The surface covered by this antibody Fv was a largely helical face of a phage protein from Oceanospirillaceae, where hydrophobic side chains lay among charged ones.

The target's sequence: MLTYNECLEMSGLSVGEVNAIAEHEHVDPIIAVALGNYLVEHEGEDKIKKIILDDIAHAERCGDEAHAKLLRRVMEHFIAVHA

The starting Fv: VH: EVQLVESGGGLVQPGGSLRLSCAASGFTFSKFTMNWVRQAPGKGLEWVGEIRIKVWDYTTHYAESVKGRFTISRDDSKNSLYLQMNSLKTEDTAVYYCARETVKLGPDTNPELQIAPWGQGTTVTVSS VL: DIVMTQTPLSLSVTPGQPASISCKSSQSLLVSGGYTFLNWVLQKPGQSPQRLIYEASNRFSGVPDRFSGSGSGTDFTLKISRVEAEDVGVYYCMQDLKNPTFGQGTKLEIK

Computed backbone of the complex, before any changes:
Amino acid sequence: MLTYNECLEMSGLSVGEVNAIAEHEHVDPIIAVALGNYLVEHEGEDKIKKIILDDIAHAERCGDEAHAKLLRRVMEHFIAVHA
Amino acid sequence: EVQLVESGGGLVQPGGSLRLSCAASGFTFSKFTMNWVRQAPGKGLEWVGEIRIKVWDYTTHYAESVKGRFTISRDDSKNSLYLQMNSLKTEDTAVYYCARETVKLGPDTNPELQIAPWGQGTTVTVSS
Amino acid sequence: DIVMTQTPLSLSVTPGQPASISCKSSQSLLVSGGYTFLNWVLQKPGQSPQRLIYEASNRFSGVPDRFSGSGSGTDFTLKISRVEAEDVGVYYCMQDLKNPTFGQGTKLEIK
Repeated sequence: MLTYNECLEMSGLSVGEVNAIAEHEHVDPIIAVALGNYLVEHEGEDKIKKIILDDIAHAERCGDEAHAKLLRRVMEHFIAVHA
Repeated sequence: EVQLVESGGGLVQPGGSLRLSCAASGFTFSKFTMNWVRQAPGKGLEWVGEIRIKVWDYTTHYAESVKGRFTISRDDSKNSLYLQMNSLKTEDTAVYYCARETVKLGPDTNPELQIAPWGQGTTVTVSS
Repeated sequence: DIVMTQTPLSLSVTPGQPASISCKSSQSLLVSGGYTFLNWVLQKPGQSPQRLIYEASNRFSGVPDRFSGSGSGTDFTLKISRVEAEDVGVYYCMQDLKNPTFGQGTKLEIK
């Protein structure tokens, strides 16, 4: 099993992107980073965008504007790197 | 070799209007939120406002000091950022910078927002 | 807007000596989940601002380890353990919890 940091390096995902996947999927960070790496390797960037957008919408509905702000940074990073 | 070049500064009387432009090159302009920041003579930095990218419907936000008087717009097809300044006050006298909002990647850190890189600025003087 | 207050506004330091800059926010910058929306930047003479510290205490890549940030909530400190000639400029704290605001700046000069 690759370490968390090895999976981050391979995928090019940030901790913020992995945490957005973990939040959406309700899984531990080690599972989320493995899923993120799989999606990046298999042309799943649109799914990652959808996950982040769903997390943003959820944070906004809950009135957690600080979390929504951090998730928007995650989305902007993902667009800049993976588009 | 990211470049941001501001233009349109000048001398204007209080109550007047001025439109600043920022020409961007060396990066995919449409992917980045853009900011205006100003610095009055001998003073510190003041954020003026932002315009987000298409995924956020080009939403704008403004500092309280300029809200209702300034309007930020962008044209992604021309790689250009604009600042329309109306009802100018002597307090608006400053060098105006356009700046890219860059989210920095670290594989072991949360993405961190930085307002960089910056242009060289264009000077606006509001005086009778 | 969140008001950011820096002290001192000017600092003159002998090379090799420490420097300390204080920043206070009008609202807490710490949110649930532990993120702190406090940054330090340096504007060297004739240059654009450059980043130093994010999230109150984390150095950006390439920032010397003589720079350290600390604090939480509303009270923050930037320390330079041994000031060098290249450290001259104006230091700003900046919050990005809401619309960004900067402190007034602290001008660091060499004696």

All structures and outcomes here were computed with a structural model, and though likely, they remain unverified by experiment. Numbering is sequential along each chain. We'll mark binder residues as heavy or light, so unmarked residues are the target's. Each mutant was made from, and compared with, the best design so far, the incumbent.

## Heavy K31R

Heavy K31R was predicted to be harmless but no improvement, so the starting design stayed. In CDR-H1, the lysine had rested against the target's I79. Arginine also reached A80 and A83 and hydrogen-bonded to the A80 backbone, while light K98 lost a backbone hydrogen bond to K69. The extra reach brought no net gain.

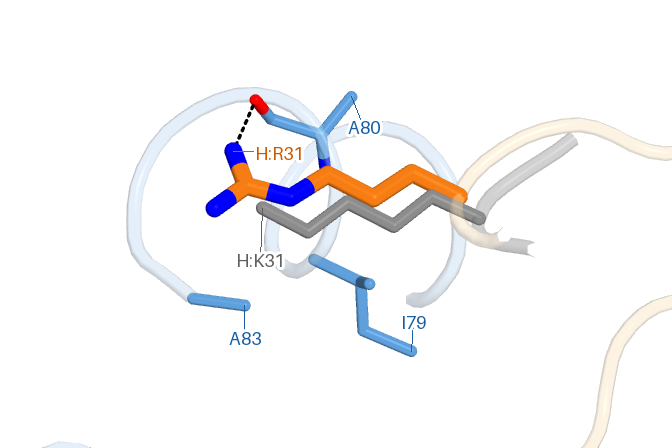
Heavy K31R beside I79, A80 and A83, with the old side chain gray, the new one orange and target residues blue. Each close-up shows one of several predicted models, with close polar atoms joined by dashes; the text goes by what most predictions agree on, which may be fewer bonds.

## Heavy W56F

The prediction for heavy W56F was strongly helpful, and this mutant became the incumbent. The CDR-H2 tryptophan had lain against L53, I56, R72 and M75 and hydrogen-bonded to E76. Phenylalanine kept that packing without the bond, and neighbouring heavy V55 gained contact with L53 and M75. The smaller ring probably fitted this mostly hydrophobic patch better, even though light L97 and light K98 lost backbone hydrogen bonds to K69.

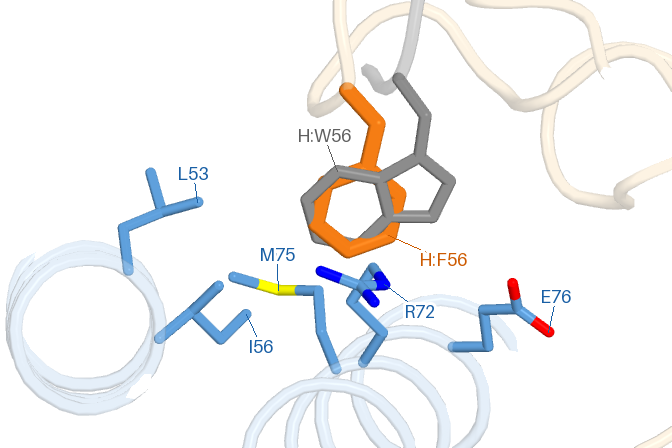
Heavy W56F with target L53, I56, R72, M75 and E76.

## Heavy K31R on the new incumbent

Tried again, heavy K31R was predicted to be neutral and was left behind. Arginine added contact with A83 and a hydrogen bond to the A80 backbone, suggesting that extra contacts at this edge mattered little.

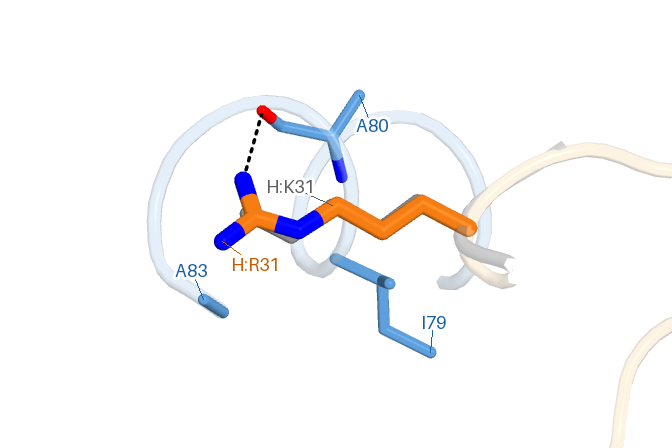
Heavy K31R near target I79, A80 and A83.

## Light D96Y

Light D96Y was predicted to be severely harmful. This CDR-L3 aspartate had held R73 through a salt bridge and a backbone hydrogen bond. The mutant could not be placed reliably on the target, so lost charge and added bulk are only plausible explanations.

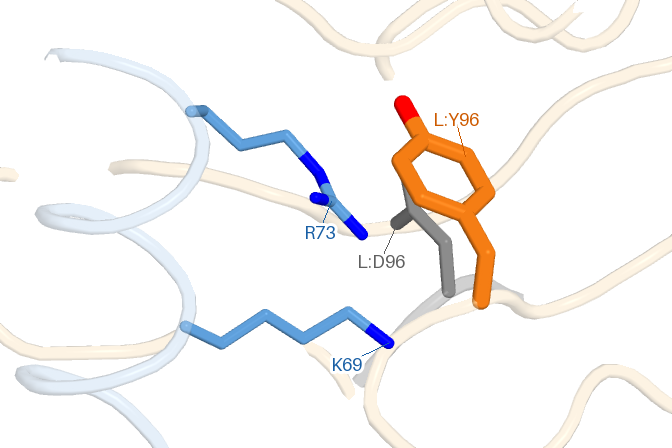
Light D96Y with target K69 and R73.

## Replacements in CDR-H2, H3 and L3

Heavy F56V + heavy N110D + heavy P111I + light L97R came out as very harmful in the prediction. Previously, heavy F56 had covered the hydrophobic patch, heavy P111 had touched V74 and light L97 had touched A66, while heavy N110 had no stable partner. No trustworthy pose emerged, and no single replacement could be blamed.

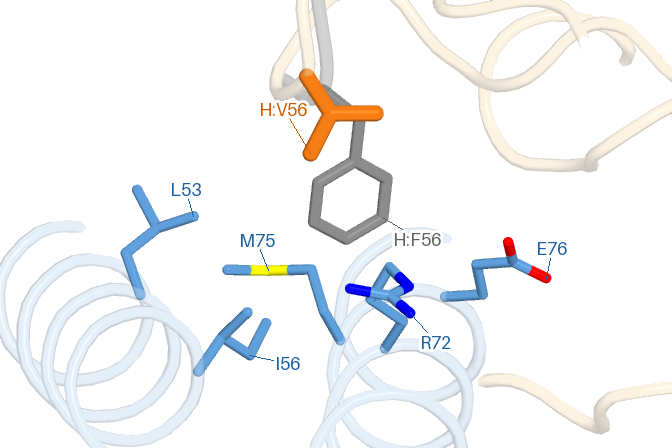
Heavy F56V, laid onto the earlier pose, with target L53, I56, R72, M75 and E76.

## Heavy F56P

On its own, heavy F56P was predicted to be very harmful. Proline made no lasting contact where the ring had been, the binder shifted, and heavy V55 left M75 and I79. A new salt bridge from heavy E101 to R73 did not compensate. Proline removed the aromatic surface and may also have distorted the loop.

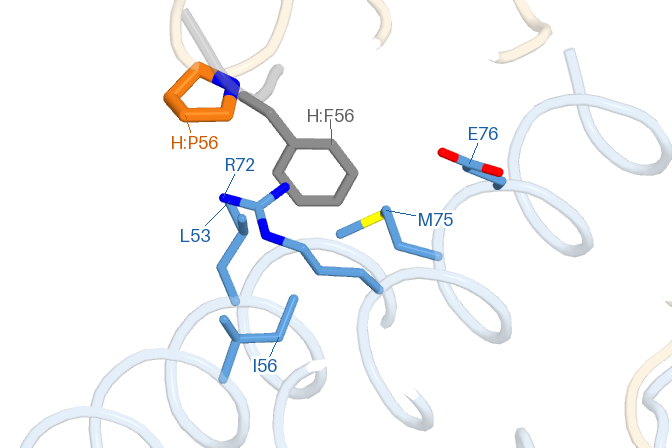
Heavy F56P with target L53, I56, R72, M75 and E76.

## Heavy F56Y

Heavy F56Y was computed to be harmful. Tyrosine still met L53, R72 and M75 but lost I56, and light D96 lost its backbone hydrogen bond to R73. The patch apparently preferred a ring without a polar hydroxyl.

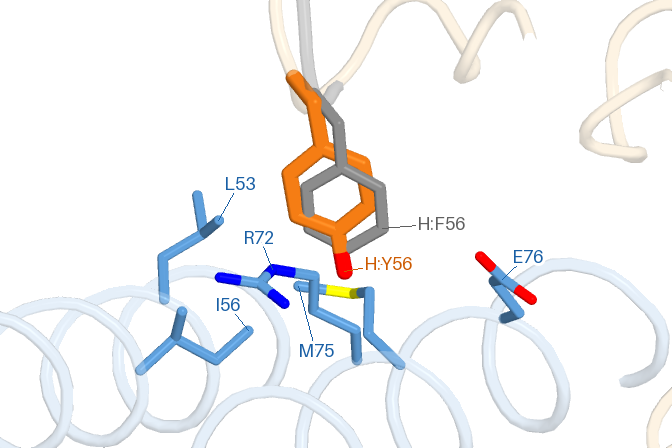
Heavy F56Y among target L53, I56, R72, M75 and E76.

## Replacements in CDR-H3, L1 and L3

Together, heavy T109S + light F37I + light D96L + light L97F were predicted to be harmful. Light F37 had spanned A66, K69, L70 and R73, whereas isoleucine reached only R73. Light L96 lost the bonds to R73, light F97 left A66, and heavy S109 traded packing on V15 and a backbone bond with G16 for a backbone bond with V15. Thinner light-chain contact was a likely cause, though the replacements were not separated.

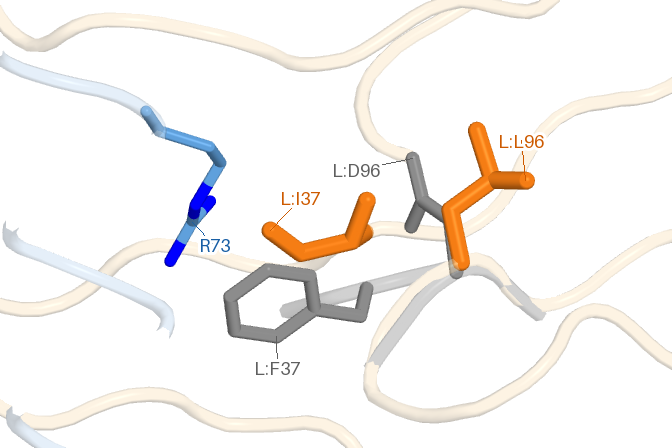
Light F37I + light D96L near target R73, with the old binder laid onto the new pose.

## Replacements in CDR-H2, H3, L1 and L3

Heavy I53L + heavy L113Y + light Y35D + light K98F was predicted to be helpful, and the whole set entered the incumbent. Light F98 lay against E65 and A66, where lysine had only grazed K69. Heavy Y113 met A80, where leucine had met R73. Light D35 kept contact with L70 but lost the tyrosine's hydrogen bond to R73, and heavy position 53 still just brushed E76 and I79. The binder also shifted, giving light E55 a salt bridge with R73 and light V31 contact with L70, while some packing elsewhere disappeared. This mutant alone could not apportion the credit.

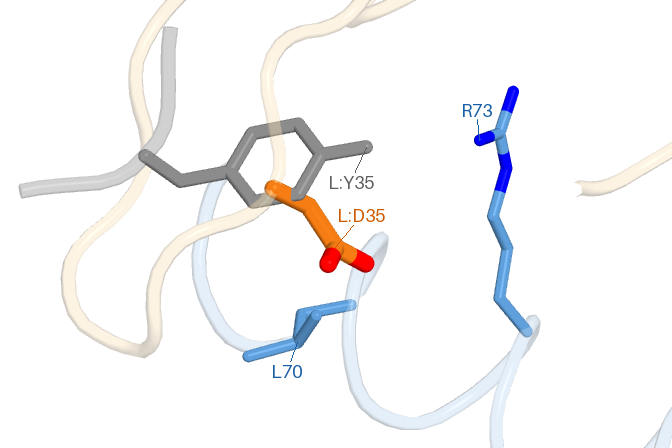
Light Y35D with target L70 and R73.

## Heavy T102S

Heavy T102S made no predicted difference and was not kept. Threonine and serine both merely skimmed R73 from CDR-H3, so the methyl group seemed dispensable.

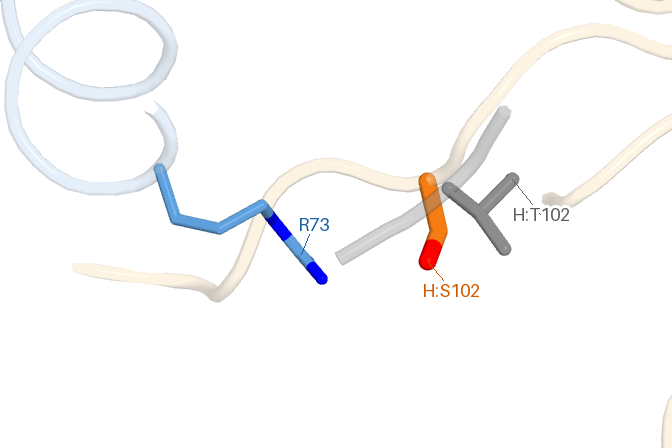
Heavy T102S beside target R73.

## Light F98K

The reversion light F98K was predicted to be harmful. Lysine gave up the packing against E65 and A66 and found no stable partner, despite the nearby glutamate. This isolated a contribution from phenylalanine, probably because its flat ring covered the helix better than a flexible, charged chain.

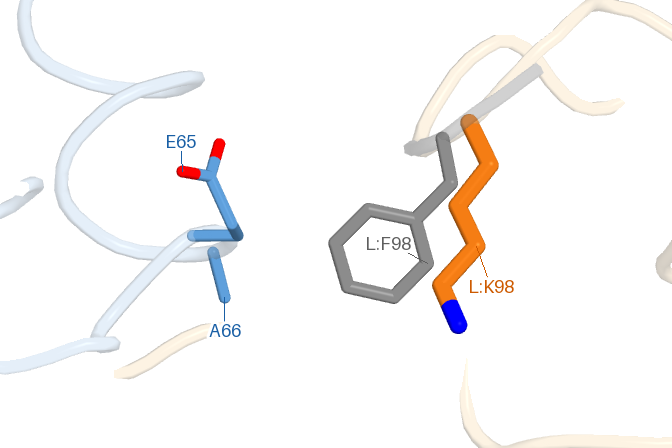
Light F98K with target E65 and A66.

## Heavy Y113L

Another reversion, heavy Y113L, was harmful in the model. Leucine returned to R73 in place of the tyrosine's contact with A80, the pose moved, and light V31 lost L70. Tyrosine therefore contributed, perhaps by helping to set the binder's orientation.

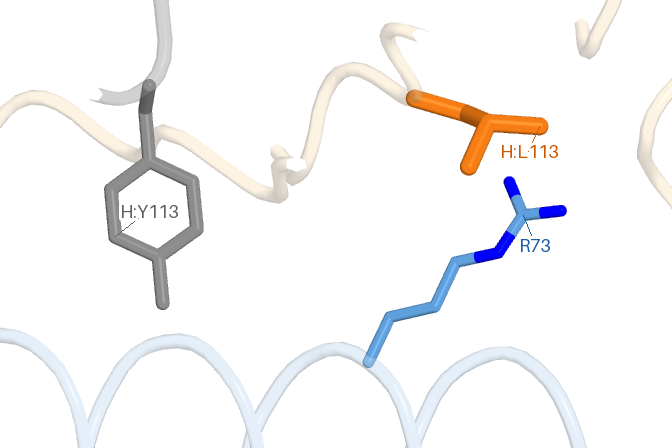
Heavy Y113L near target R73, with the old binder laid onto the new pose.

## Heavy V103I

Heavy V103I was predicted to be harmless, with no gain, and the incumbent stood. Valine had brushed R73 and E76, and isoleucine touched E76, H77 and A80 just as lightly. Notice that light D96 lost its salt bridge to R73 at no evident cost, possibly because light E55 now paired with that arginine.

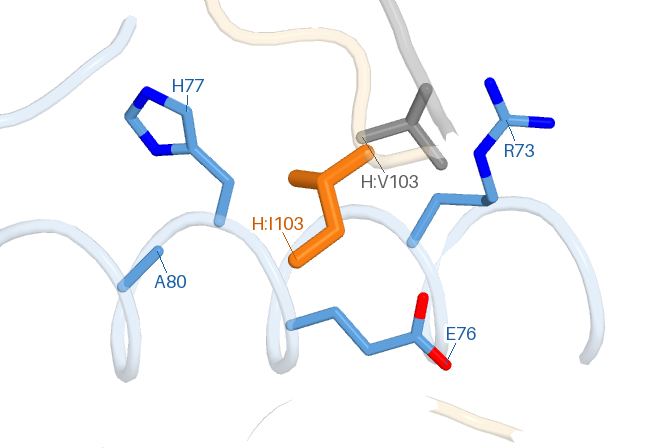
Heavy V103I with target R73, E76, H77 and A80.

## Replacements in CDR-H2, H3 and L1

For heavy F56D + heavy L105N + light D35F + light F37E, the predicted effect was severely harmful. Acids replaced the rings that had packed against the hydrophobic patch and against K69 and R73. Light D35 had touched L70, and heavy L105 had lacked a stable contact. Losing the rings probably hurt, but without a dependable pose the cause stayed open.

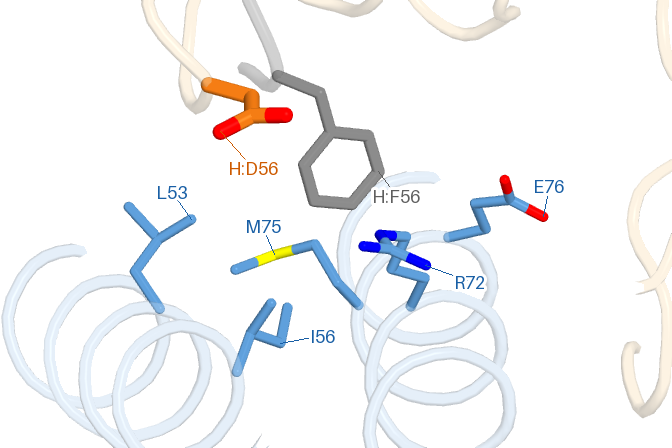
Heavy F56D with target L53, I56, R72, M75 and E76.

## Replacements in CDR-H1, H2 and L1

Heavy K31Q + heavy L53I + heavy F56Y + light S32V was predicted to be harmful. Heavy Y56 kept the ring's packing and added a hydrogen bond to the R72 backbone. However, heavy Q31 left I79, heavy T33 lost its hydrogen bond to E76, and heavy Y113 left A80. Heavy I53 and light V32 remained marginal contacts. Tyrosine was a suspect, given its earlier result, but was not isolated here.

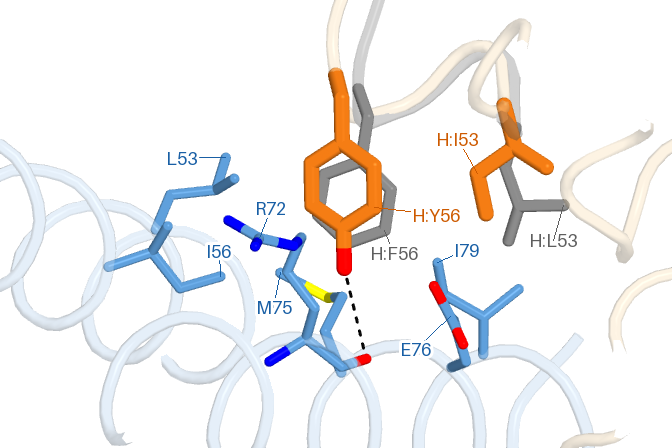
Heavy F56Y + heavy L53I with target L53, I56, R72, M75, E76 and I79.

## What the predictions favored

The best design carried heavy I53L + heavy W56F + heavy L113Y + light Y35D + light K98F. It was predicted to be far better than the start, with moderate confidence in its modelled interface.

Its sequence: VH: EVQLVESGGGLVQPGGSLRLSCAASGFTFSKFTMNWVRQAPGKGLEWVGEIRLKVFDYTTHYAESVKGRFTISRDDSKNSLYLQMNSLKTEDTAVYYCARETVKLGPDTNPEYQIAPWGQGTTVTVSS VL: DIVMTQTPLSLSVTPGQPASISCKSSQSLLVSGGDTFLNWVLQKPGQSPQRLIYEASNRFSGVPDRFSGSGSGTDFTLKISRVEAEDVGVYYCMQDLFNPTFGQGTKLEIK

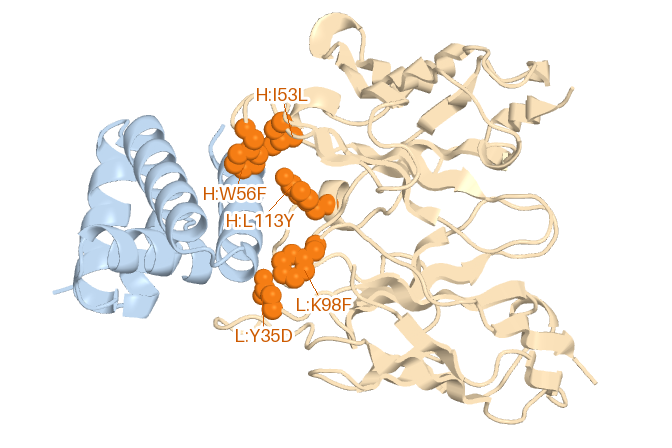
The final complex, target pale blue and binder pale orange, with side chains that differ from the start as orange spheres.

So what did this target want? Above all, the predictions favored a compact, nonpolar aromatic ring at heavy 56, against L53, I56, R72 and M75, with heavy V55 alongside. They also favored aromatics at light 98, over E65 and A66, and heavy 113, on A80, each supported by a reversion. Around R73, the best model kept the ring of light F37 and the acids light E55 and light D96.

The predictions argued against tryptophan, tyrosine or proline at heavy 56, and tyrosine at light 96. Conservative replacements at heavy 31, 102 and 103 brought nothing, even when they added contacts.